This site on a bacterial ATPase poses a mixed chemical problem: a hydrophobic strand lies among helices and loops bearing both acidic and basic side chains, so a binder has to cover a greasy surface while accommodating the charges around it. The binder here was a nanobody, and a script chose the mutations. All structures and binding effects were computed rather than measured, and they may be mistaken.

Target sequence: MNKRIIFFTAEDARYGFNLAGFEQHVCAGEELEPLLQQFVQKPEYGLFVIDERLVTESIDNRLRELERGLNLVFVIMPPPMKTEAKREDYAVRLLRKAIGYHMQLNI

Starting nanobody: QVQLVESGGGLVQPGGSLRLSCVDSRSITNIIFMNWYRQAPGKERELVAALDMDGDTDYADSVKGRFTISRDNAKNTVYLQMRDLKPEDTAVYYCNLRGIGVGLSLPWGQGTQVTVSS

A model of the two together, with the target as the first chain:
């Protein structure tokens, strides 16, 4: 599987995942759905990691529908509470887990 | 579909301790995060403790050093051990789990009330 991983975060995590070399988009909650639409149809993206603060119940339901209809996975993560340097460690550990689960789901 | 069930709350004096429990009766196996949140009257729900599948923990600054999150996989239970409780810890406490392939988030449970008062 050569699917790409992409992060969507709030402003306070702006530098964490980008500095670790991951594709990251910083947005407000109202910006999330339009921004997601730019990527969910692209076949190279398979894993979307989204800060829970950006996700409403309405968006959560829509993400579930997208997951069912497309070959991709969403992970809703808790807000990062660690310092910027520790955010890099956090991002690498989260990515490792997401890759492990992606390989497990290898469908 | 069985929801997460929180328990262990109650009325306690300042400086006291409580241990909250969260039971996942569905035995979800692809969990990435196991989290505790709280919501005080008139405030938004806030994350207070997070535990990932590797056992790494993170805490809000307001509870760091006083609260400990842990999991007993054999019982499908997540715990929040709260020590040195303060009046500002008064809230309804909720747990939630995040995983892959079972939906993006589980519905919120009823929560468990923690009241810290002299």
């Amino acid at each position: 599987m050569n699917k790409r991983i992409i992060f969507f975060t709030a402003e306070d995590a702006r530098y964490g995942f980008n500095l670790a070399g991951f594709e990251q988009h910083v947005c407000a909650g109202e910006e999330l759905e339009p921004l997601l639409q730019q990527f969910v149809q692209k076949p190279e993206y398979g894993l979307f990691v989204i800060d829970e603060r950006l996700v409403t119940e309405s968006i959560d339901n829509r993400l579930r529908e997208l997951e069912r209809g497309l070959n991709l996975v969403f992970v809703i993560m808790p807000p990062p509470m660690k310092t910027e340097a520790k955010r890099e460690d956090y991002a690498v550990r989260l990515l490792r887990k997401a890759i492990g689960y992606h390989m497990q789901l290898n469908i | 579909q069985v929801q997460l069930v929180e328990s262990g709350g109650g009325l306690v004096q300042p400086g006291g301790s409580l241990r909250l429990s969260c039971v996942d009766s569905r035995s979800i196996t692809n969990i990435i995060f196991m989290n505790w949140y709280r919501q005080a009257p008139g405030k938004e729900r806030e994350l207070v403790a997070a535990l990932d599948m590797d056992g790494d923990t993170d805490y809000a600054d307001s509870v760091k050093g006083r609260f400990t999150i842990s999991r007993d996989n054999a019982k499908n239970t997540v715990y929040l051990q709260m020590r040195d409780l303060k009046p500002e810890d008064t809230a309804v406490y909720y747990c939630n789990l995040r995983g892959i392939g079972v939906g993006l988030s589980l519905p919120w449970g009823q929560g468990t009330q923690v009241t810290v008062s002299s």

Numbering is sequential along each chain and follows no antibody scheme. Residues belong to the nanobody unless marked as the target's. Each variant was built on, and compared with, the best design up to that point, which I call the baseline.

The first variant was Arg98Tyr/Gly99Ala/Leu104Gly, all in CDR3. Arg98 had formed a salt bridge with target Glu52 and rested against target Ile76, Gly99 had grazed target Phe74, and Leu104 had lain against target Asp60, Leu63 and Ile76. Introduced into the starting design, these mutations produced a loss in predicted binding. The model could not place the variant with confidence. Removing the salt bridge plausibly contributed, although the mutations could not be separated. The starting design remained the baseline.

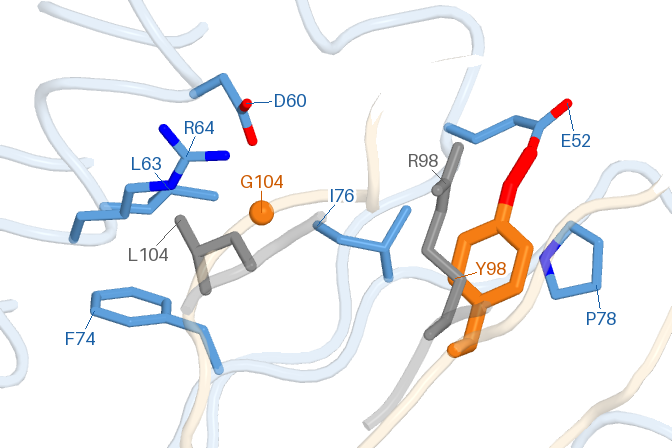
Arg98Tyr and Leu104Gly, with old side chains in gray, new ones in orange, and target residues including Glu52, Asp60, Leu63 and Ile76 in blue. Only one of the repeated predictions is pictured each time, with dashes for its possible hydrogen bonds; the text goes by what most predictions agree on, which may be fewer bonds.

Asp56Leu/Asp58Gly/Leu104Tyr changed the same leucine along with two CDR2 acids. Asp56 had paired with target Arg93, and Asp58 had touched target Met81. In this variant, predicted recognition of the target was better, and it became the baseline. The new residues made only glancing contact: Leu56 with target Arg93, Gly58 with target Met81, and Tyr104 with target Tyr101. However, the nanobody shifted. Ile100 left target Val73, Arg98 settled against target Glu52, and the Val102 backbone gained hydrogen bonds to target Arg64 and Glu67. The gain probably came from this reseating, which cannot be assigned to any one mutation.

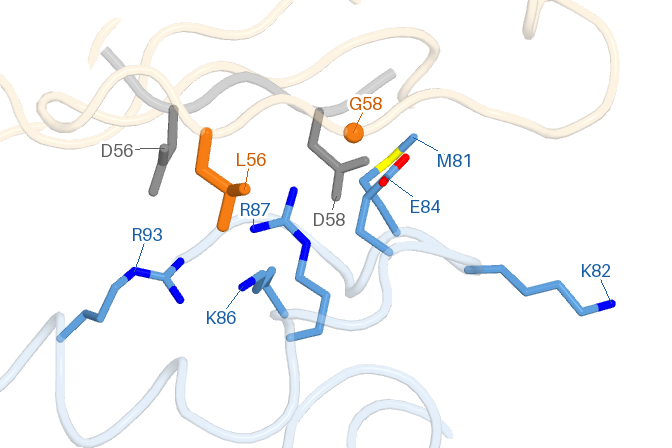
Asp56Leu and Asp58Gly, with target residues including Met81, Glu84 and Arg93.

Thr57Val replaced a CDR2 threonine that had only brushed target Glu84. For binding to the target, the mutation was predicted to be neutral, and it was not kept. Val57 made no persistent contact. Trading a hydroxyl for a methyl presumably mattered little at such a loosely engaged position.

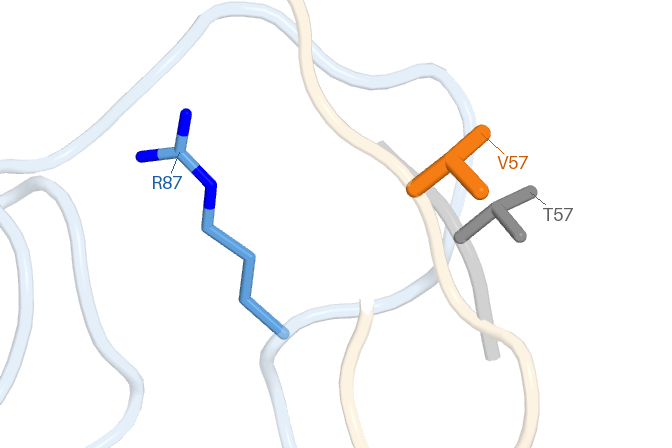
Thr57Val, shown with target Arg87.

In Met53Glu/Tyr104Asn, the CDR2 methionine had leaned on target Lys97, and the tyrosine had just reached target Tyr101. Together the mutations made the nanobody bind better in the model, and both were carried forward. Glu53 formed a salt bridge with target Lys97, Asn104 had no lasting contact, and Thr57 gained a hydrogen bond to target Glu84. Placing a carboxylate beside the lysine is an appealing explanation, but Met53Glu was never tested alone.

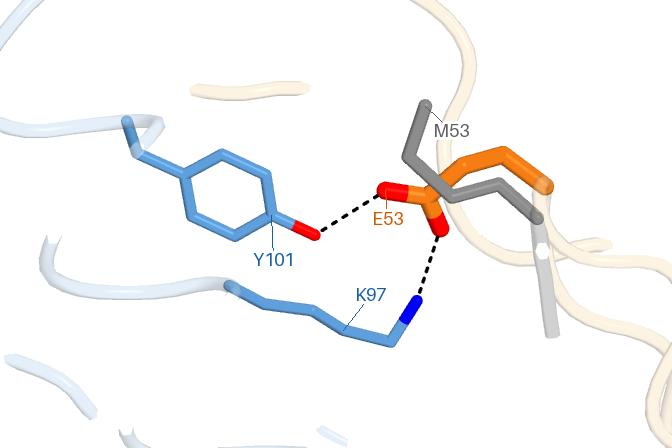
Met53Glu, shown with target Lys97 and Tyr101.

Asp52Ala/Ile100Pro/Val102Ile spanned CDR2 and CDR3. Asp52 had skimmed target Lys97, and Ile100 had sat against target Tyr101. Val102 had nestled among target Leu63, Arg64, Glu67, Phe74 and Ile76, with its backbone hydrogen-bonded to target Arg64, Glu67 and the main chain of target Phe74. Introduced into the baseline, the set produced a loss in computed binding and was dropped. Pro100 and Ile102 preserved the packing, but the Ile102 backbone held only target Glu67. Asp54 traded its salt bridge with target Lys97 for contact with target Arg93, and Thr57 lost its hydrogen bond. Similar packing apparently could not make up for the missing polar interactions.

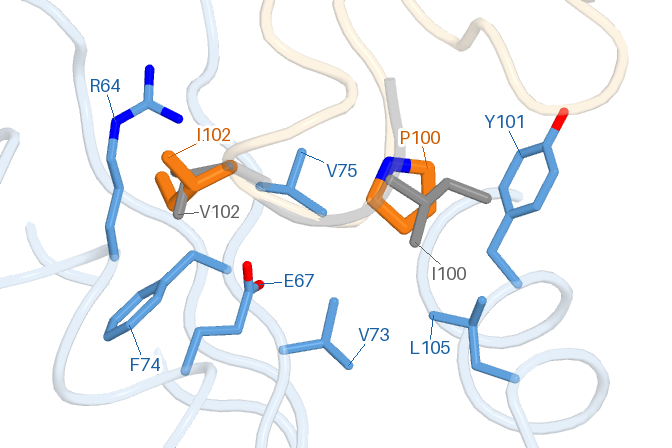
Val102Ile and Ile100Pro, with target residues including Arg64, Glu67, Phe74 and Tyr101.

Leu56Phe/Arg98Ser altered a leucine that by now rested on target Arg93, and the arginine that engaged target Glu52 and Ile76. In this variant, modelled recognition was far poorer, so the baseline stood. Phe56 contacted target Tyr90 and Arg93, while Ser98 hydrogen-bonded to target Glu52 and the backbone of target Ile76. Contacts also appeared outside the CDRs, but the salt bridge was gone, and Val102 lost its main-chain bond to target Phe74 and its contact with target Ile76. A short, neutral serine may have reached its partners only at the expense of the rest of CDR3.

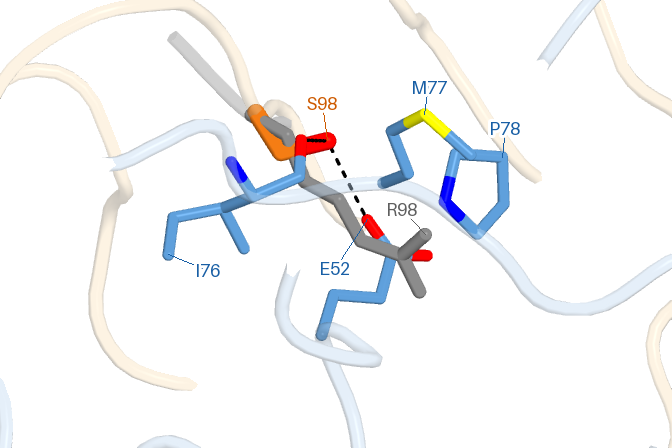
Arg98Ser, with the old binder laid onto the new pose beside target Glu52, Ile76, Met77 and Pro78.

Ile32Leu changed a CDR1 residue that had no stable target contact in the baseline. For predicted binding, it was detrimental, and isoleucine stayed. Leu32 did reach target Val75 and Lys97, so the contacts do not explain the loss. Touching more of the target does not necessarily improve a design.

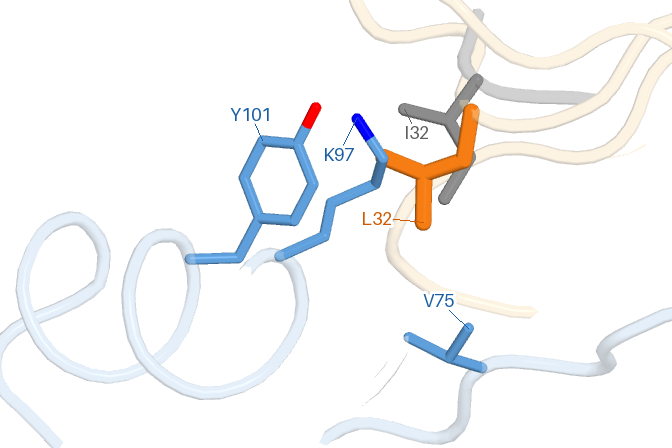
Ile32Leu, shown with target Val75, Lys97 and Tyr101.

Ile32Val/Phe33Asp/Arg98Ile replaced two CDR1 residues, neither then in steady contact, plus the arginine paired with target Glu52. The combination made the nanobody bind far worse in the prediction and was discarded. No reliable pose emerged. Removing a positive charge while adding a negative one may have been unfavorable for a surface facing that glutamate.

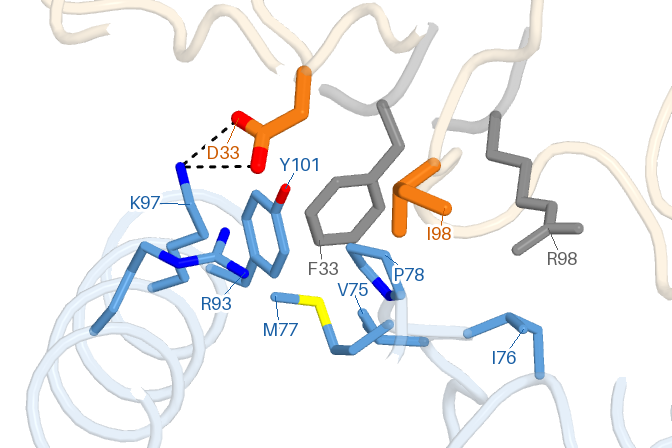
Arg98Ile and Phe33Asp, with target residues including Val75, Ile76, Met77 and Pro78.

Arg98Tyr on its own changed only the residue that bridged to target Glu52 and lay on target Ile76. Introduced into the baseline, it produced a loss in expected binding, and arginine was retained. Tyr98 still touched both target residues and hydrogen-bonded to the glutamate, while Thr57 lost its bond to target Glu84. This was the cleanest indication that a neutral hydrogen bond donor could not replace the charge at position 98.

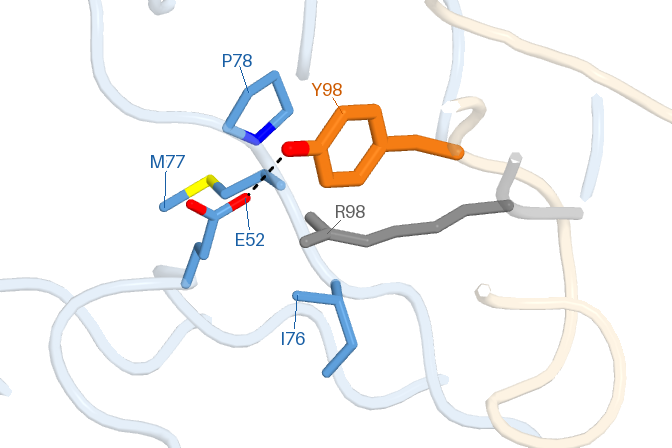
Arg98Tyr, shown with target Glu52, Ile76, Met77 and Pro78.

Phe33Met/Glu53Tyr/Val102Gln involved the unengaged phenylalanine, the glutamate paired with target Lys97, and the valine lodged between the target's helix and strand. In this variant, predicted recognition was much poorer, and nothing was kept. Met33 met target Tyr90 and Leu94, Tyr53 lay against target Lys97 with no charge to pair with it, and Gln102 retained just a faint contact with target Glu67. A longer, polar side chain probably fitted the valine's niche badly, and the lost salt bridge may have added to the cost.

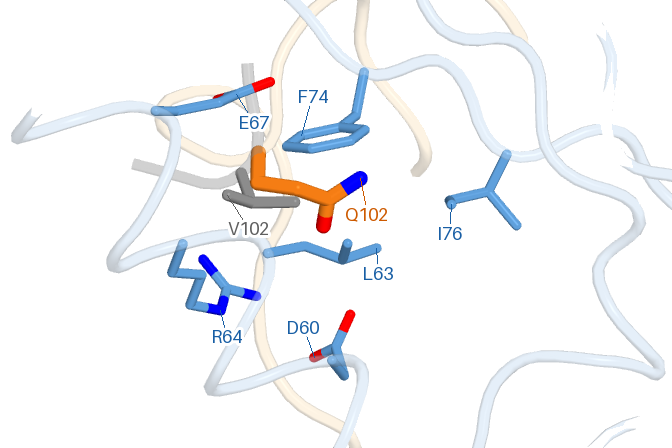
Val102Gln, with target residues including Leu63, Arg64, Glu67, Phe74 and Ile76.

In Leu56Phe/Thr57Asn/Gly103Pro, the leucine had touched target Arg93, the threonine had hydrogen-bonded to target Glu84, and the glycine backbone had bonded to target Glu67. For modelled binding, the set was strongly detrimental, leaving the baseline unchanged. Phe56 stayed on target Arg93, Asn57 lost contact, and Pro103 pressed against target Arg64. Neighboring Val102 lost its backbone bonds to target Arg64 and Phe74. Proline has no amide hydrogen to donate and restricts the backbone, making it the likeliest, though unproven, cause.

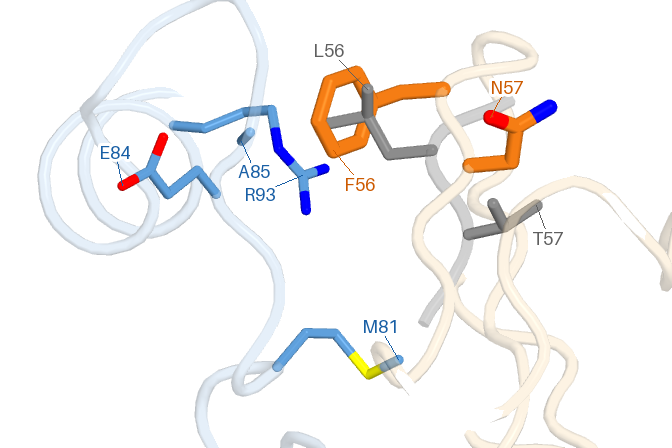
Leu56Phe and Thr57Asn, shown with target Met81, Glu84, Ala85 and Arg93.

Phe33Leu/Ser105Ala replaced the phenylalanine, which lacked a steady partner, and a CDR3 serine that had grazed target Arg64. The pair made the nanobody bind worse in the model and was not adopted. Leu33 contacted target Pro78, Tyr90 and Leu94, and the Ala105 backbone hydrogen-bonded to target Arg64. Those additions leave the decline unexplained.

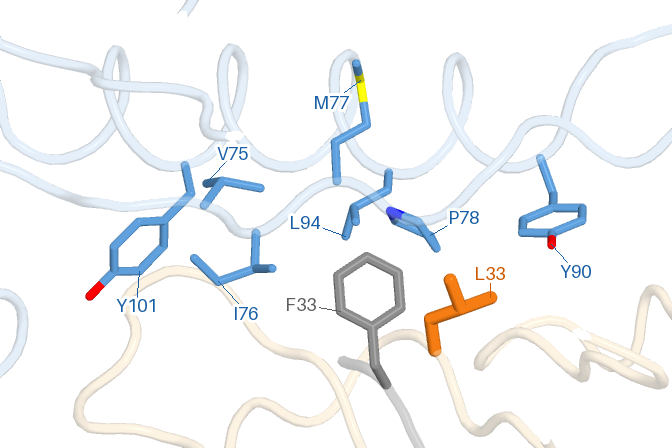
Phe33Leu, with target residues including Pro78, Tyr90 and Leu94.

Phe33Glu/Arg98Trp changed that phenylalanine together with the arginine on target Glu52 and Ile76. Introduced into the baseline, the mutations produced a large loss in predicted binding and were rejected. The complex could not be modelled confidently. As with Ile32Val/Phe33Asp/Arg98Ile, an acid near a hydrophobic stretch of the target may have compounded the loss of the salt bridge.

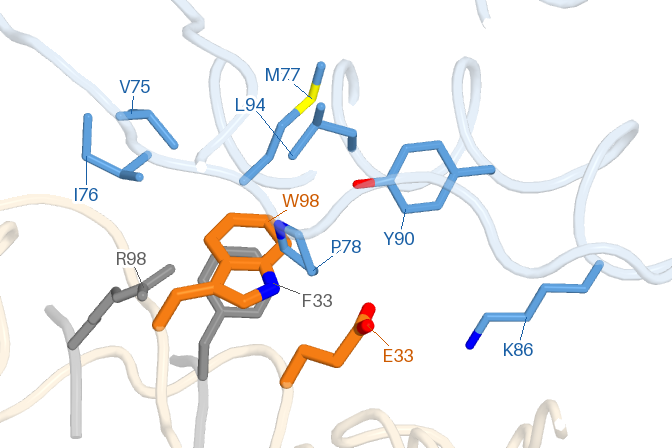
Arg98Trp and Phe33Glu, with target residues including Ile76, Met77, Pro78, Tyr90 and Leu94.

Glu53Trp/Asp54Gln/Val102Glu removed the CDR2 acids paired with target Lys97 and the valine seated against target Leu63, Glu67 and Phe74. In this variant, computed recognition was far poorer, and the baseline held. With no trustworthy pose, the explanation rests on chemistry: the lysine would lose its charged partners, and Glu102 would bring a carboxylate into a partly hydrophobic niche beside target Glu67.

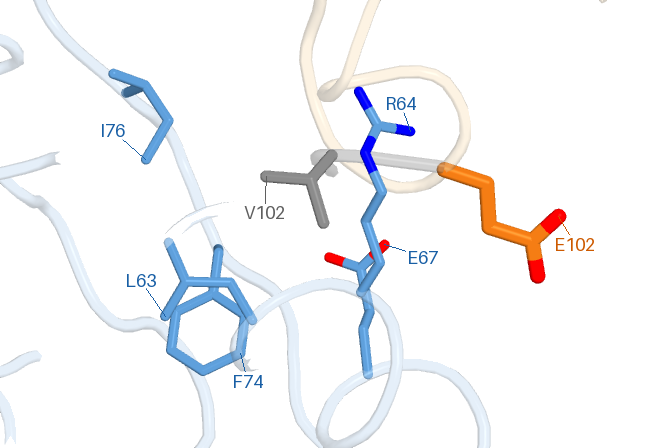
Val102Glu, with the variant laid onto the earlier design's pose beside target Leu63, Arg64, Glu67, Phe74 and Ile76.

Gly101Lys added a side chain to a CDR3 residue whose backbone had hydrogen-bonded to that of target Phe74. For binding, it was predicted to be detrimental, so glycine remained. Lys101 lacked that bond and only brushed target Leu105. The nanobody shifted, bringing Tyr37 against target Arg53 and Pro79 but breaking the links from Glu53 to target Lys97, Thr57 to target Glu84, and the Val102 backbone to target Glu67. Glycine's small size or flexibility probably let the loop lie close to the strand.

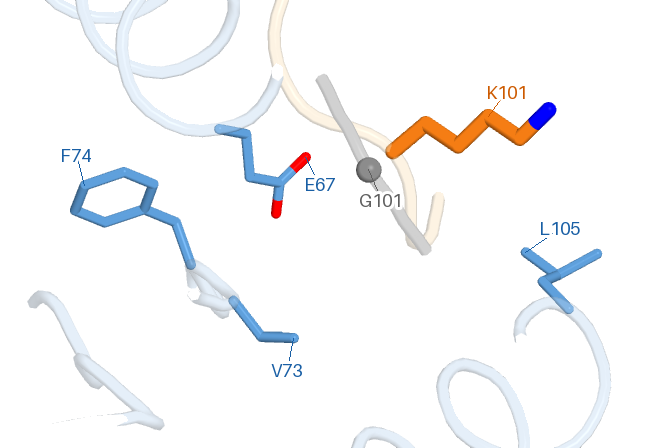
Gly101Lys, shown with target Glu67, Val73, Phe74 and Leu105.

Gly99Ala added a methyl group at a CDR3 position with no persistent target contact. It made the nanobody bind better in the prediction and was kept. Ala99 had no steady contact either, but Ile100 reached target Leu105, while Thr57 lost its bond to target Glu84 and Val102 came off target Ile76. The effect was probably indirect, perhaps through a less flexible loop. The same mutation had been part of the unfavorable first variant, showing how a combination can hide a useful change.

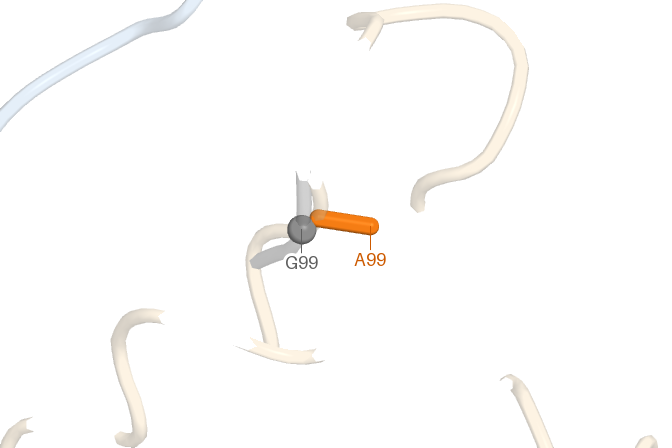
Gly99Ala, with no target residue close enough to be drawn.

The best design overall was therefore Met53Glu/Asp56Leu/Asp58Gly/Gly99Ala/Leu104Asn. It was predicted to bind far better than the starting nanobody, with moderate confidence in the modelled interface.

Final sequence: QVQLVESGGGLVQPGGSLRLSCVDSRSITNIIFMNWYRQAPGKERELVAALDEDGLTGYADSVKGRFTISRDNAKNTVYLQMRDLKPEDTAVYYCNLRAIGVGNSLPWGQGTQVTVSS

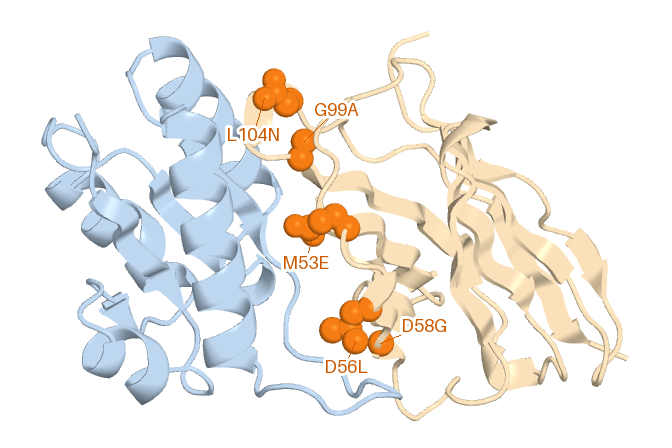
The whole final complex, with the target in pale blue, the binder in pale orange, and side chains that differ from the start as orange spheres.

For this target, the predictions favor a CDR3 that binds largely through its backbone. In the final model, Gly101 and Val102 paired with the main chain of target Phe74, while the backbone at Val102, Gly103 and Ser105 engaged the helix carrying target Arg64 and Glu67. That arrangement appears to suit glycine at 101 and 103, a compact hydrophobic valine at 102, and alanine at 99, with Ile100 against target Tyr101 and Leu105. Position 104 did not need a large hydrophobic residue.

They also favor matched charges around that loop: Arg98 against target Glu52, supported by Tyr37, and acids at 52, 53 and 54 around target Lys97. Framework Asp61 paired with target Lys82, Phe33 and Leu47 covered the target's stretch from Met77 to Met81, and Leu56 rested on target Arg93.

The single mutations argue against tyrosine at 98, lysine at 101 and leucine at 32. Less directly, the combinations argue against other neutral residues at 98, longer or polar ones at 102, proline at 100 or 103, and replacing Phe33, especially with an acid. Extra contacts alone were a poor guide to predicted binding, particularly when they came at the cost of the CDR3 backbone bonds or the charge pairs with target Glu52 and Lys97.